# Fitting a helical minibinder to an inhibitor I9 domain

How can a few helices grip a surface that mixes hydrocarbon with acid? On the inhibitor I9 domain-containing protein from Conidiobolus coronatus, the site combines nonpolar strands with a helix and loops bearing glutamates and asparagines. A partner must cover the oily parts while compensating any polar groups it strips of water.

Target sequence: MESHGLYIITLKEKKDIQLLEDIKSKVLDSVKNLGGNIVENDHNITAAEAEINNVLFVNLPHDDYDKLLDNPHVETVAPLVVV

Starting binder, 88 residues: SSEVLIENLLEVVRHRLRRKGASEEEIEKFVDIVKEFAEELQEVEDDEEKQEEIFEKYLERLKKKYGKNFKKVRKLFFIVYVAFRLAQ

Modelled complex:
């Protein structure tokens, strides 16, 4: 297993919610193409998640995480935990 | 590794506040509170109910400290909480 980490991705802000959801989908495709996956919350913290709708939490290979910046919808990518 | 998580979260908070034009003094004031929050969460790792109690405690503390300006930091506070919960 390649070294993976937990990353926070900030998307460029959009007022249109449908556009934001379309952008999330495209960014998630980029995450999957790099060998990562979305980290989904399975607990009851949805009120806080609703407040941060332009942020994604993902697992990504350590060597490739900065390639997400090639996606024009991504504003920042920052590591949280690297394994 | 949990010290690494906390330090990385603090850097995310600093970076986002700088991008919004906050002064270094304003940034470190908020970061100090977020660090205390994250450290308390770490001490009750895997106890969801206690983590929610700590979240509510710090939510109220931040509301009192910032007053009408709380909305400027609310999103960042929620990001920290969600990130910590997901990294468990």
């Amino acid at each position: 297993m390649e070294s993976h980490g937990l990353y926070i991705i900030t998307l460029k802000e959009k007022k249109d919610i449908q556009l934001l959801e379309d952008i999330k989908s495209k960014v998630l495709d980029s995450v999957k193409n790099l060998g990562g996956n979305i980290v989904e919350n399975d607990h009851n913290i949805t009120a806080a998640e609703a407040e941060i709708n332009n942020v994604l939490f993902v697992n990504l290979p350590h060597d490739d995480y900065d390639k997400l910046l090639d996606n024009p919808h991504v504003e920042t990518v920052a590591p949280l935990v690297v394994v | 590794s949990s010290e690494v998580l906390i330090e990385n979260l603090l850097e995310v908070v600093r970076h986002r506040l700088r991008r919004k034009g906050a002064s270094e003094e304003e940034i470190e004031k908020f970061v100090d509170i977020v660090k205390e929050f994250a450290e308390e969460l770490q001490e009750v790792e895997d106890d969801e109910e206690k983590q929610e109690e700590i979240f509510e405690k710090y939510l109220e503390r931040l509301k009192k400290k910032y007053g009408k300006n709380f909305k400027k930091v609310r999103k960042l506070f929620f990001i920290v909480y969600v990130a910590f919960r997901l990294a468990q």

All structures and binding outcomes here are computed predictions, and none comes from an experiment. Each candidate carries substitutions in the binder and is compared with the template, the best design up to that point.

## The contact faces of helices 1 and 4

Do E48→A and V82→F improve complementarity with the target? No, predicted binding worsens, and the template stands. Position 48, in helix 3, gives up only marginal contact with target H43 and N44. In helix 4, valine 82 nestles among target I45, A48, I52 and F57, whereas phenylalanine leaves A48 and reaches N41. The ring may suit this pocket poorly, though its effect is not isolated.

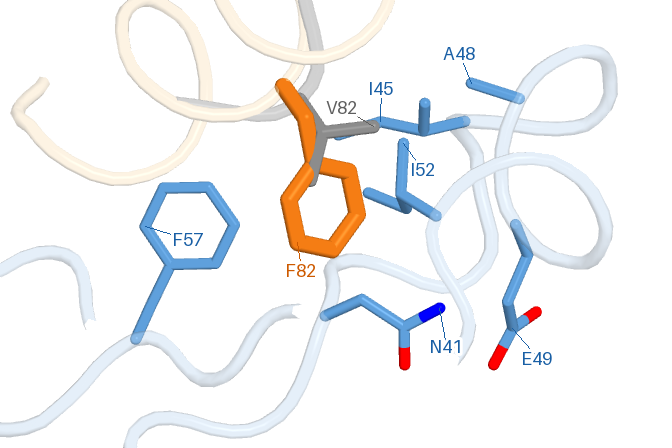
V82→F beside target I45, A48, I52 and F57, with the old side chain gray, the new one orange and target residues blue. Throughout, dashed lines are the polar contacts of just the one model drawn; the discussion ignores those that don't recur across predictions.

Do L5→M and K75→M make the binder stickier? Yes, it is predicted to be stickier, and both enter the template. In helix 1, methionine 5 keeps target L80 but loses V81. In helix 4, methionine 75 stays against target I52, surrendering lysine's salt bridge to E13 and hydrogen bond to N54. Binder H15 gains a hydrogen bond to target E75 and binder R16 meets target T10, while binder N8 loses its contacts. Better seating of helix 1 may outweigh the losses, but neither substitution can claim the credit.

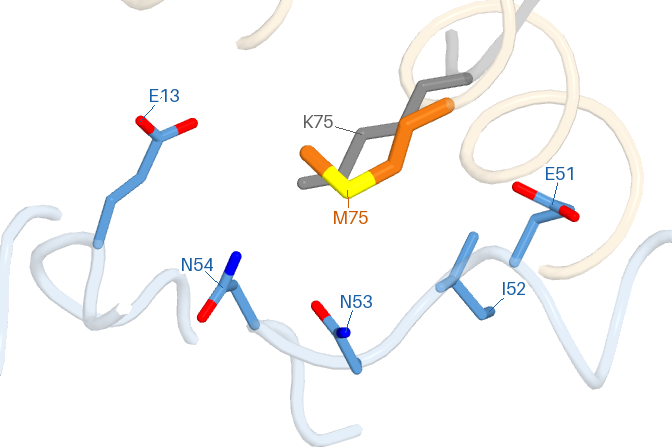
K75→M with target E13, I52 and N54.

What is the effect of R16→M and K20→R? It is favourable: predicted binding improves, and both are carried forward. At position 16 in helix 1, methionine trades salt bridges with target E13 and E75 for contact with V55, keeping T10. Arginine 20 only grazes target E13, which lysine paired with, but binder R19 gains a hydrogen bond to the target's L11 backbone. Covering the strands with a nonpolar chain plausibly repays the lost charge pairs.

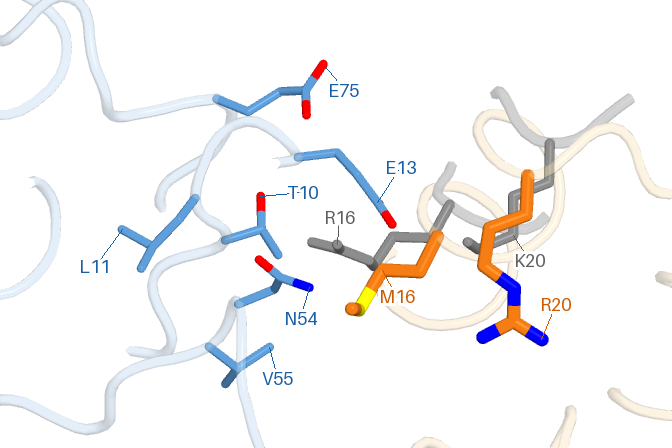
R16→M and K20→R near target T10, E13, V55 and E75.

Do L9→R and A83→I improve the fit? No, predicted binding falls sharply, and both are dropped. In the template, leucine 9 of helix 1 rests on target L80, and alanine 83 of helix 4 on F57. The candidate cannot be placed reliably, so its contacts are unknown. Either charge on a nonpolar patch or branching in a tight space could be responsible.

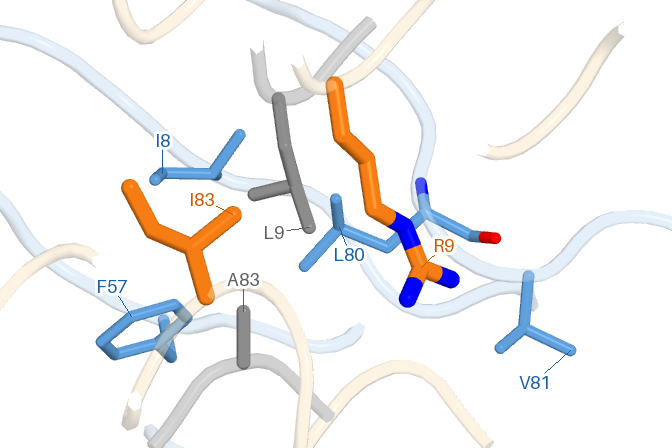
A83→I and L9→R, laid onto the template's pose, with target I8, F57, L80 and V81.

## Across the target's strands and helix

Is the binder stickier with H15→R and M16→L? No, it is predicted to be about equally sticky, so the template remains. Arginine 15 replaces histidine's hydrogen bond to target E75 with a salt bridge and still touches T76. Leucine 16 loses target T10 and only brushes V55, although binder V12 now reaches T10. Gains and losses may cancel.

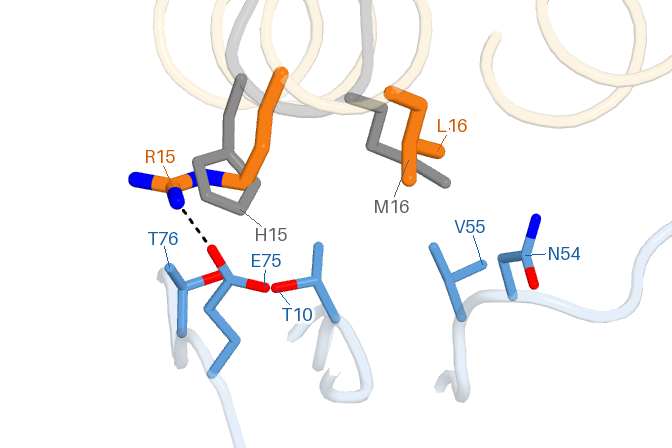
H15→R and M16→L with target T10, V55, E75 and T76.

How do F55→D and F78→Q affect binding? They are roughly neutral in the prediction, and neither is adopted. Position 55 in helix 3 loses only a glancing contact with target T46. In helix 4, phenylalanine 78 lies against target A48 and I52, and glutamine against E51 and I52, while binder V82 picks up A48. An aromatic ring therefore seems dispensable here.

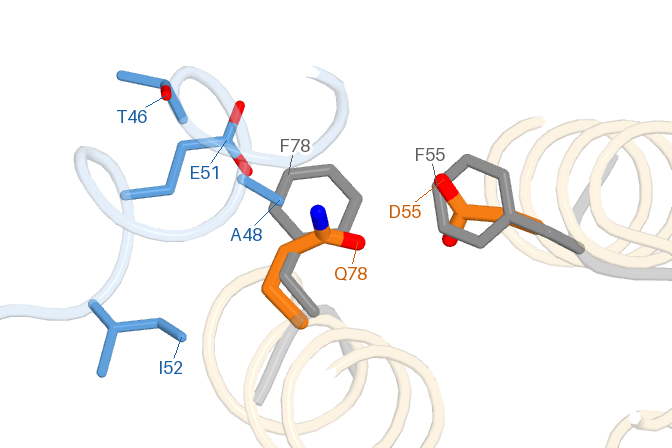
F78→Q and F55→D with target T46, A48, E51 and I52.

Do M16→T and A87→W make a more complementary interface? No, modelled binding is much worse, and the template is kept. Tryptophan 87, in helix 4, turns alanine's faint contact with target V81 into a firmer one. Threonine 16, however, loses target T10 and V55, and binder H15 parts from target E75. Threonine is short and a poor helix former, but the bulky tryptophan could also be displacing the binder.

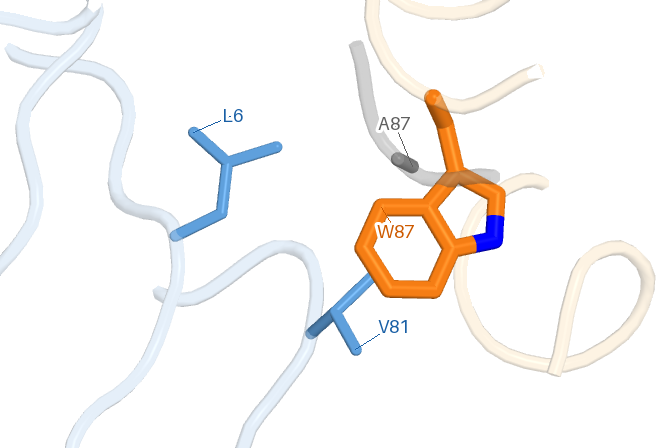
A87→W beside target L6 and V81.

Do E52→A and R85→Q help the binder stick? No, it is predicted to be far less sticky, and both are discarded. Position 52 in helix 3 has no lasting target contact either way. In helix 4, arginine 85 lies along target I45, but glutamine moves to H43, and binder V82 also loses I45. Uncovering that isoleucine, or removing positive charge near an acidic loop, may contribute.

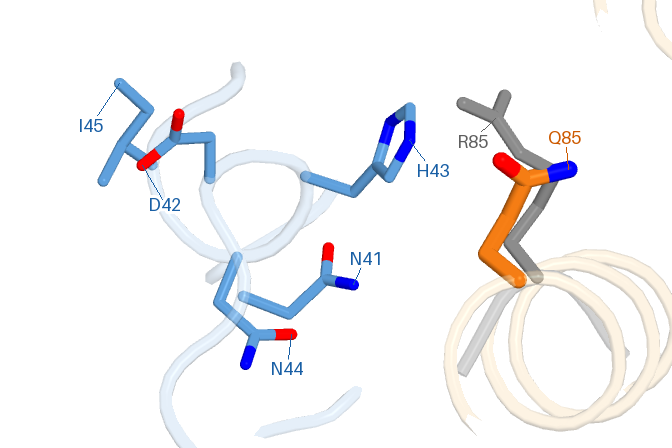
R85→Q with target D42, H43 and I45.

What do R74→Q and A83→L do to binding? They are strongly unfavourable in the prediction, and the template is unchanged. Both lie in helix 4, where glutamine cannot reproduce arginine's salt bridge to target E51 and leucine adds bulk facing target F57. No dependable placement emerges. As with isoleucine at 83, crowding is a reasonable suspicion, though both enlargements come with another substitution.

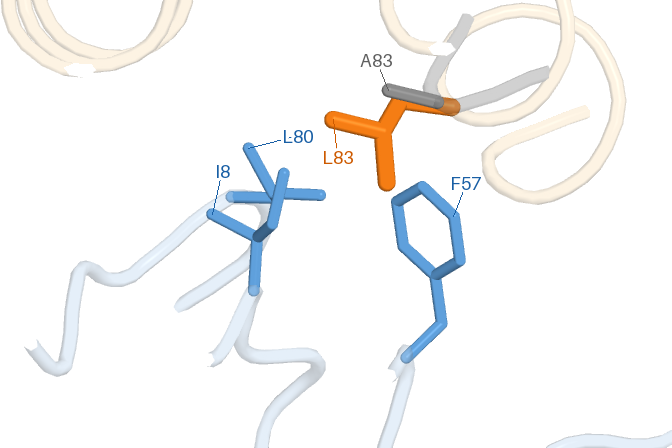
A83→L, laid onto the template's pose, with target I8, F57 and L80.

## The asparagine loop and the acidic patch

Does M75→E improve complementarity? Yes, predicted binding improves, and this candidate becomes the template. Glutamate keeps methionine's contact with target I52 and adds hydrogen bonds to the backbone of target N53 and N54 and to the N54 side chain. Binder R20 also forms a salt bridge with target E13. A carboxylate accepts hydrogen bonds well, which probably explains why it suits this loop despite the target's many acids.

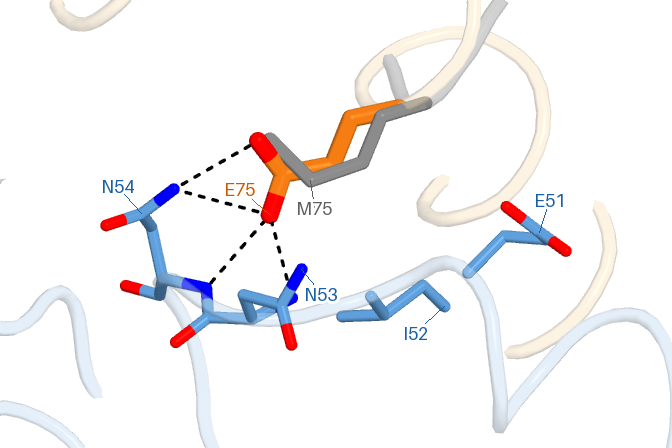
M75→E with target I52, N53 and N54.

Does E75→N make the binder stickier? No, it is predicted to be less sticky, so glutamate stays. Asparagine hydrogen-bonds to the target's E51 backbone and abandons I52, N53 and N54. Binder R20 loses its salt bridge too. Polarity alone seems insufficient: this loop appears to reward glutamate's reach and charge.

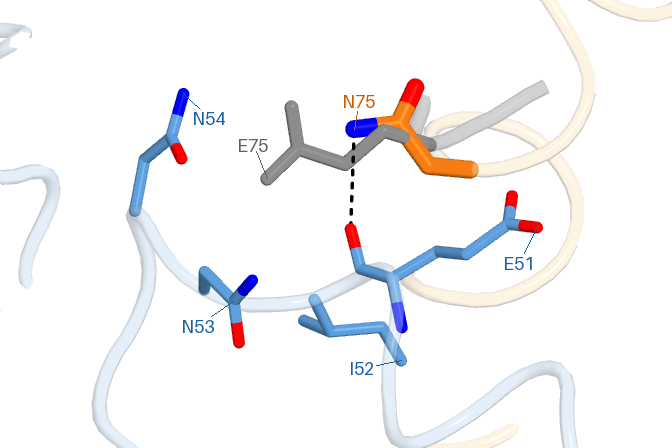
E75→N with target E51, I52, N53 and N54.

How should the effect of R19→Y and R20→N be described? It is very unfavourable: predicted binding suffers heavily, and both helix 1 arginines are retained. Tyrosine 19 touches target K14 in place of the salt bridges to E13 and E75 and the hydrogen bond to the L11 backbone. Asparagine 20 loses target E13. The binder shifts, also breaking the bridge from its R74 to target E51, which suggests that these arginines help fix its orientation.

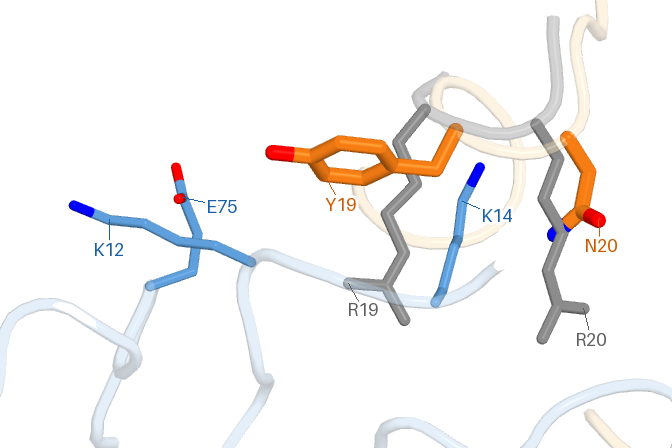
R19→Y and R20→N near target K12, K14 and E75, with the old binder laid onto the new pose.

Do R20→H and R74→L give a better match to the target? No, computed binding worsens, and the template stands. Histidine 20 offers target E13 a hydrogen bond instead of a salt bridge, and binder R19 loses its own bridge there. Leucine 74 lets go of target E51 and finds no other partner. Weaker charge pairing on both helices is the likely cost.

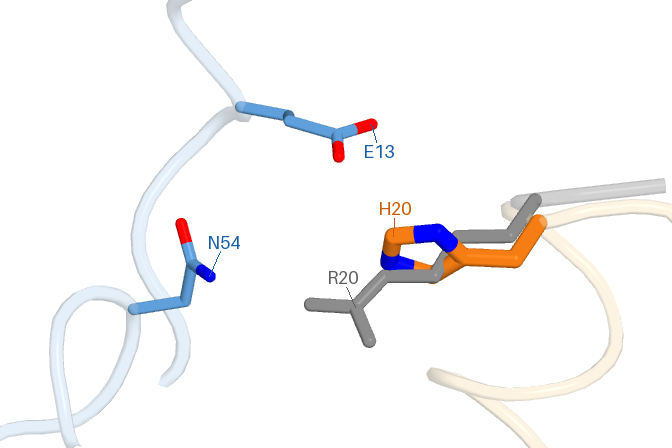
R20→H beside target E13 and N54.

Does the binder stick better with R20→S and E75→W? No, it is predicted to be much less sticky, and neither is kept. Serine 20 loses target E13. Tryptophan 75 leans on target E51 and forfeits the hydrogen bonds to N53 and N54, while binder M16, F78 and V82 lose nonpolar contacts. The large ring may disturb the seating, but the lost charge at 20 could matter too.

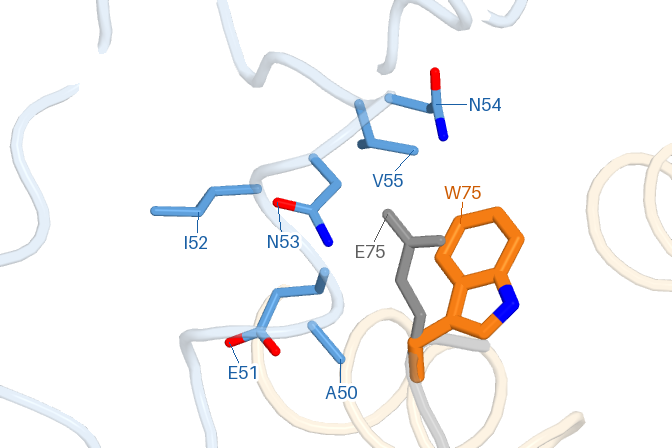
E75→W with target E51, I52, N53 and N54.

## Helix 4 and the rim of the site

What effect do R19→E and L86→M have? An unfavourable one: predicted binding declines, leaving the template in place. Glutamate 19 gives up arginine's salt bridges and backbone hydrogen bond and brings negative charge close to target E75. Methionine 86, in helix 4, keeps target V39 and F57 while exchanging I45 for N41. Charge reversal seems the likelier cause, although the pair is not separated.

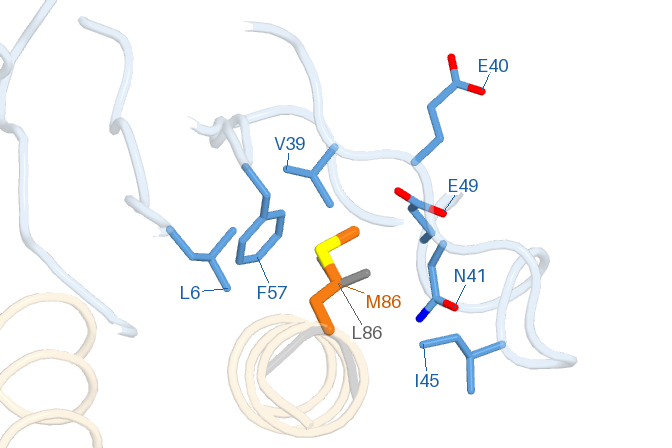
L86→M with target V39, N41, I45 and F57.

Do R20→Y and R85→K improve complementarity? No, predicted binding deteriorates greatly, and both are set aside. Tyrosine 20 loses the bridge to target E13 and merely skims N54, while binder M16 leaves target T10 and V55. Lysine 85 still touches target I45 but lacks the bridge to D42 that arginine makes in this template. Keeping the charge may not replace arginine's broad hydrogen-bonding tip, though the changes in helix 1 could equally explain the decline.

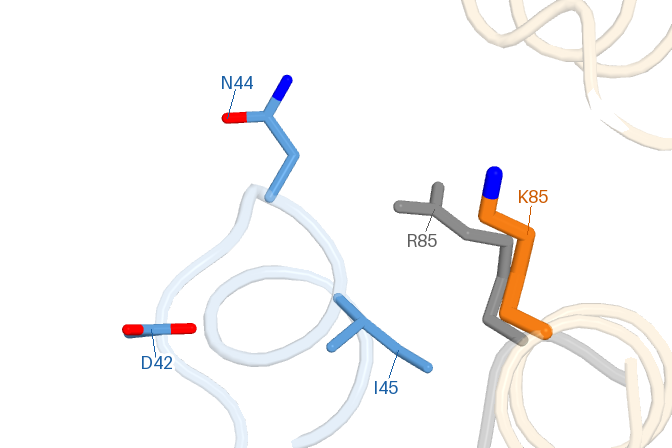
R85→K with target D42, N44 and I45.

Do I79→Y and Y81→V make a stickier binder? No, it is expected to be far less sticky, and the template holds. In helix 4, isoleucine 79 fits against target I52 and V55, whereas tyrosine 81 scarcely reaches I45. The candidate's position on the target is too uncertain to read contacts from. Tyrosine may overfill the space at 79, and valine at 81 may weaken the helix.

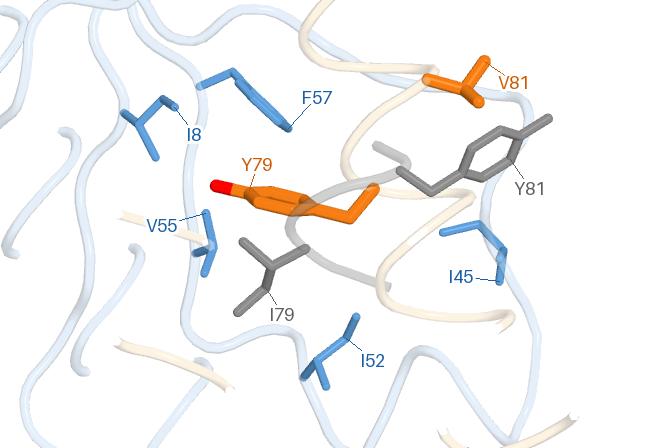
I79→Y and Y81→V, laid onto the template's pose, with target I45, I52, V55 and F57.

How does binding respond to E52→R and Y81→L? Unfavourably, in the prediction, so neither is carried forward. Before and after, position 52 only grazes target N44 and position 81 only grazes I45. These local contacts do not explain the result. Farther away, binder M16, R20 and E75 all lose interactions, suggesting an indirect effect.

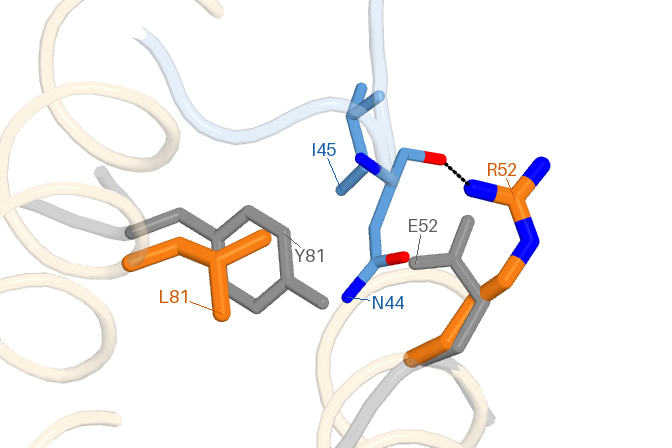
E52→R and Y81→L with target N44 and I45.

## What this target wants

The best design is the template established by M75→E. It differs from the start by L5→M, R16→M, K20→R and K75→E, has a confidently modelled interface, and is predicted to bind far better.

Final binder: SSEVMIENLLEVVRHMLRRRGASEEEIEKFVDIVKEFAEELQEVEDDEEKQEEIFEKYLERLKKKYGKNFKKVRELFFIVYVAFRLAQ

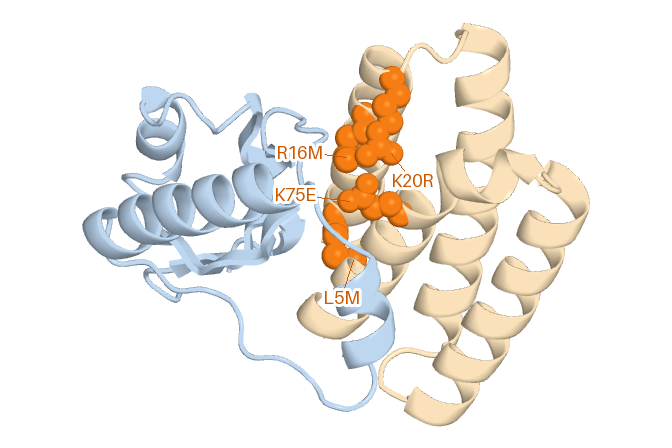
The final complex, with the target pale blue, the binder pale orange and side chains that differ from the start as orange spheres.

The predictions favor a nonpolar centre built from helices 1 and 4. Binder M5 and L9 cover target L80, V12 meets I8, and M16 spans T10 and V55. Binder I79, V82, A83 and L86 supply modest aliphatic side chains against target I52, V55, F57 and V39. Position 78 appears more tolerant, accepting glutamine.

Around that centre, the predictions favor arginines at binder 19 and 20 for the acidic patch of target E13 and E75, at 74 for target E51, and at 85 for target D42 and I45. Binder 15 can meet target E75 with histidine or arginine. The clearest preference, supported by single substitutions, is glutamate at binder 75, hydrogen-bonding to target N53 and N54.

On the less certain evidence of paired substitutions, the predictions argue against extra bulk at binder 79, 82 and 83, charge at 9, threonine at 16, and replacing those arginines, especially with an acid at 19.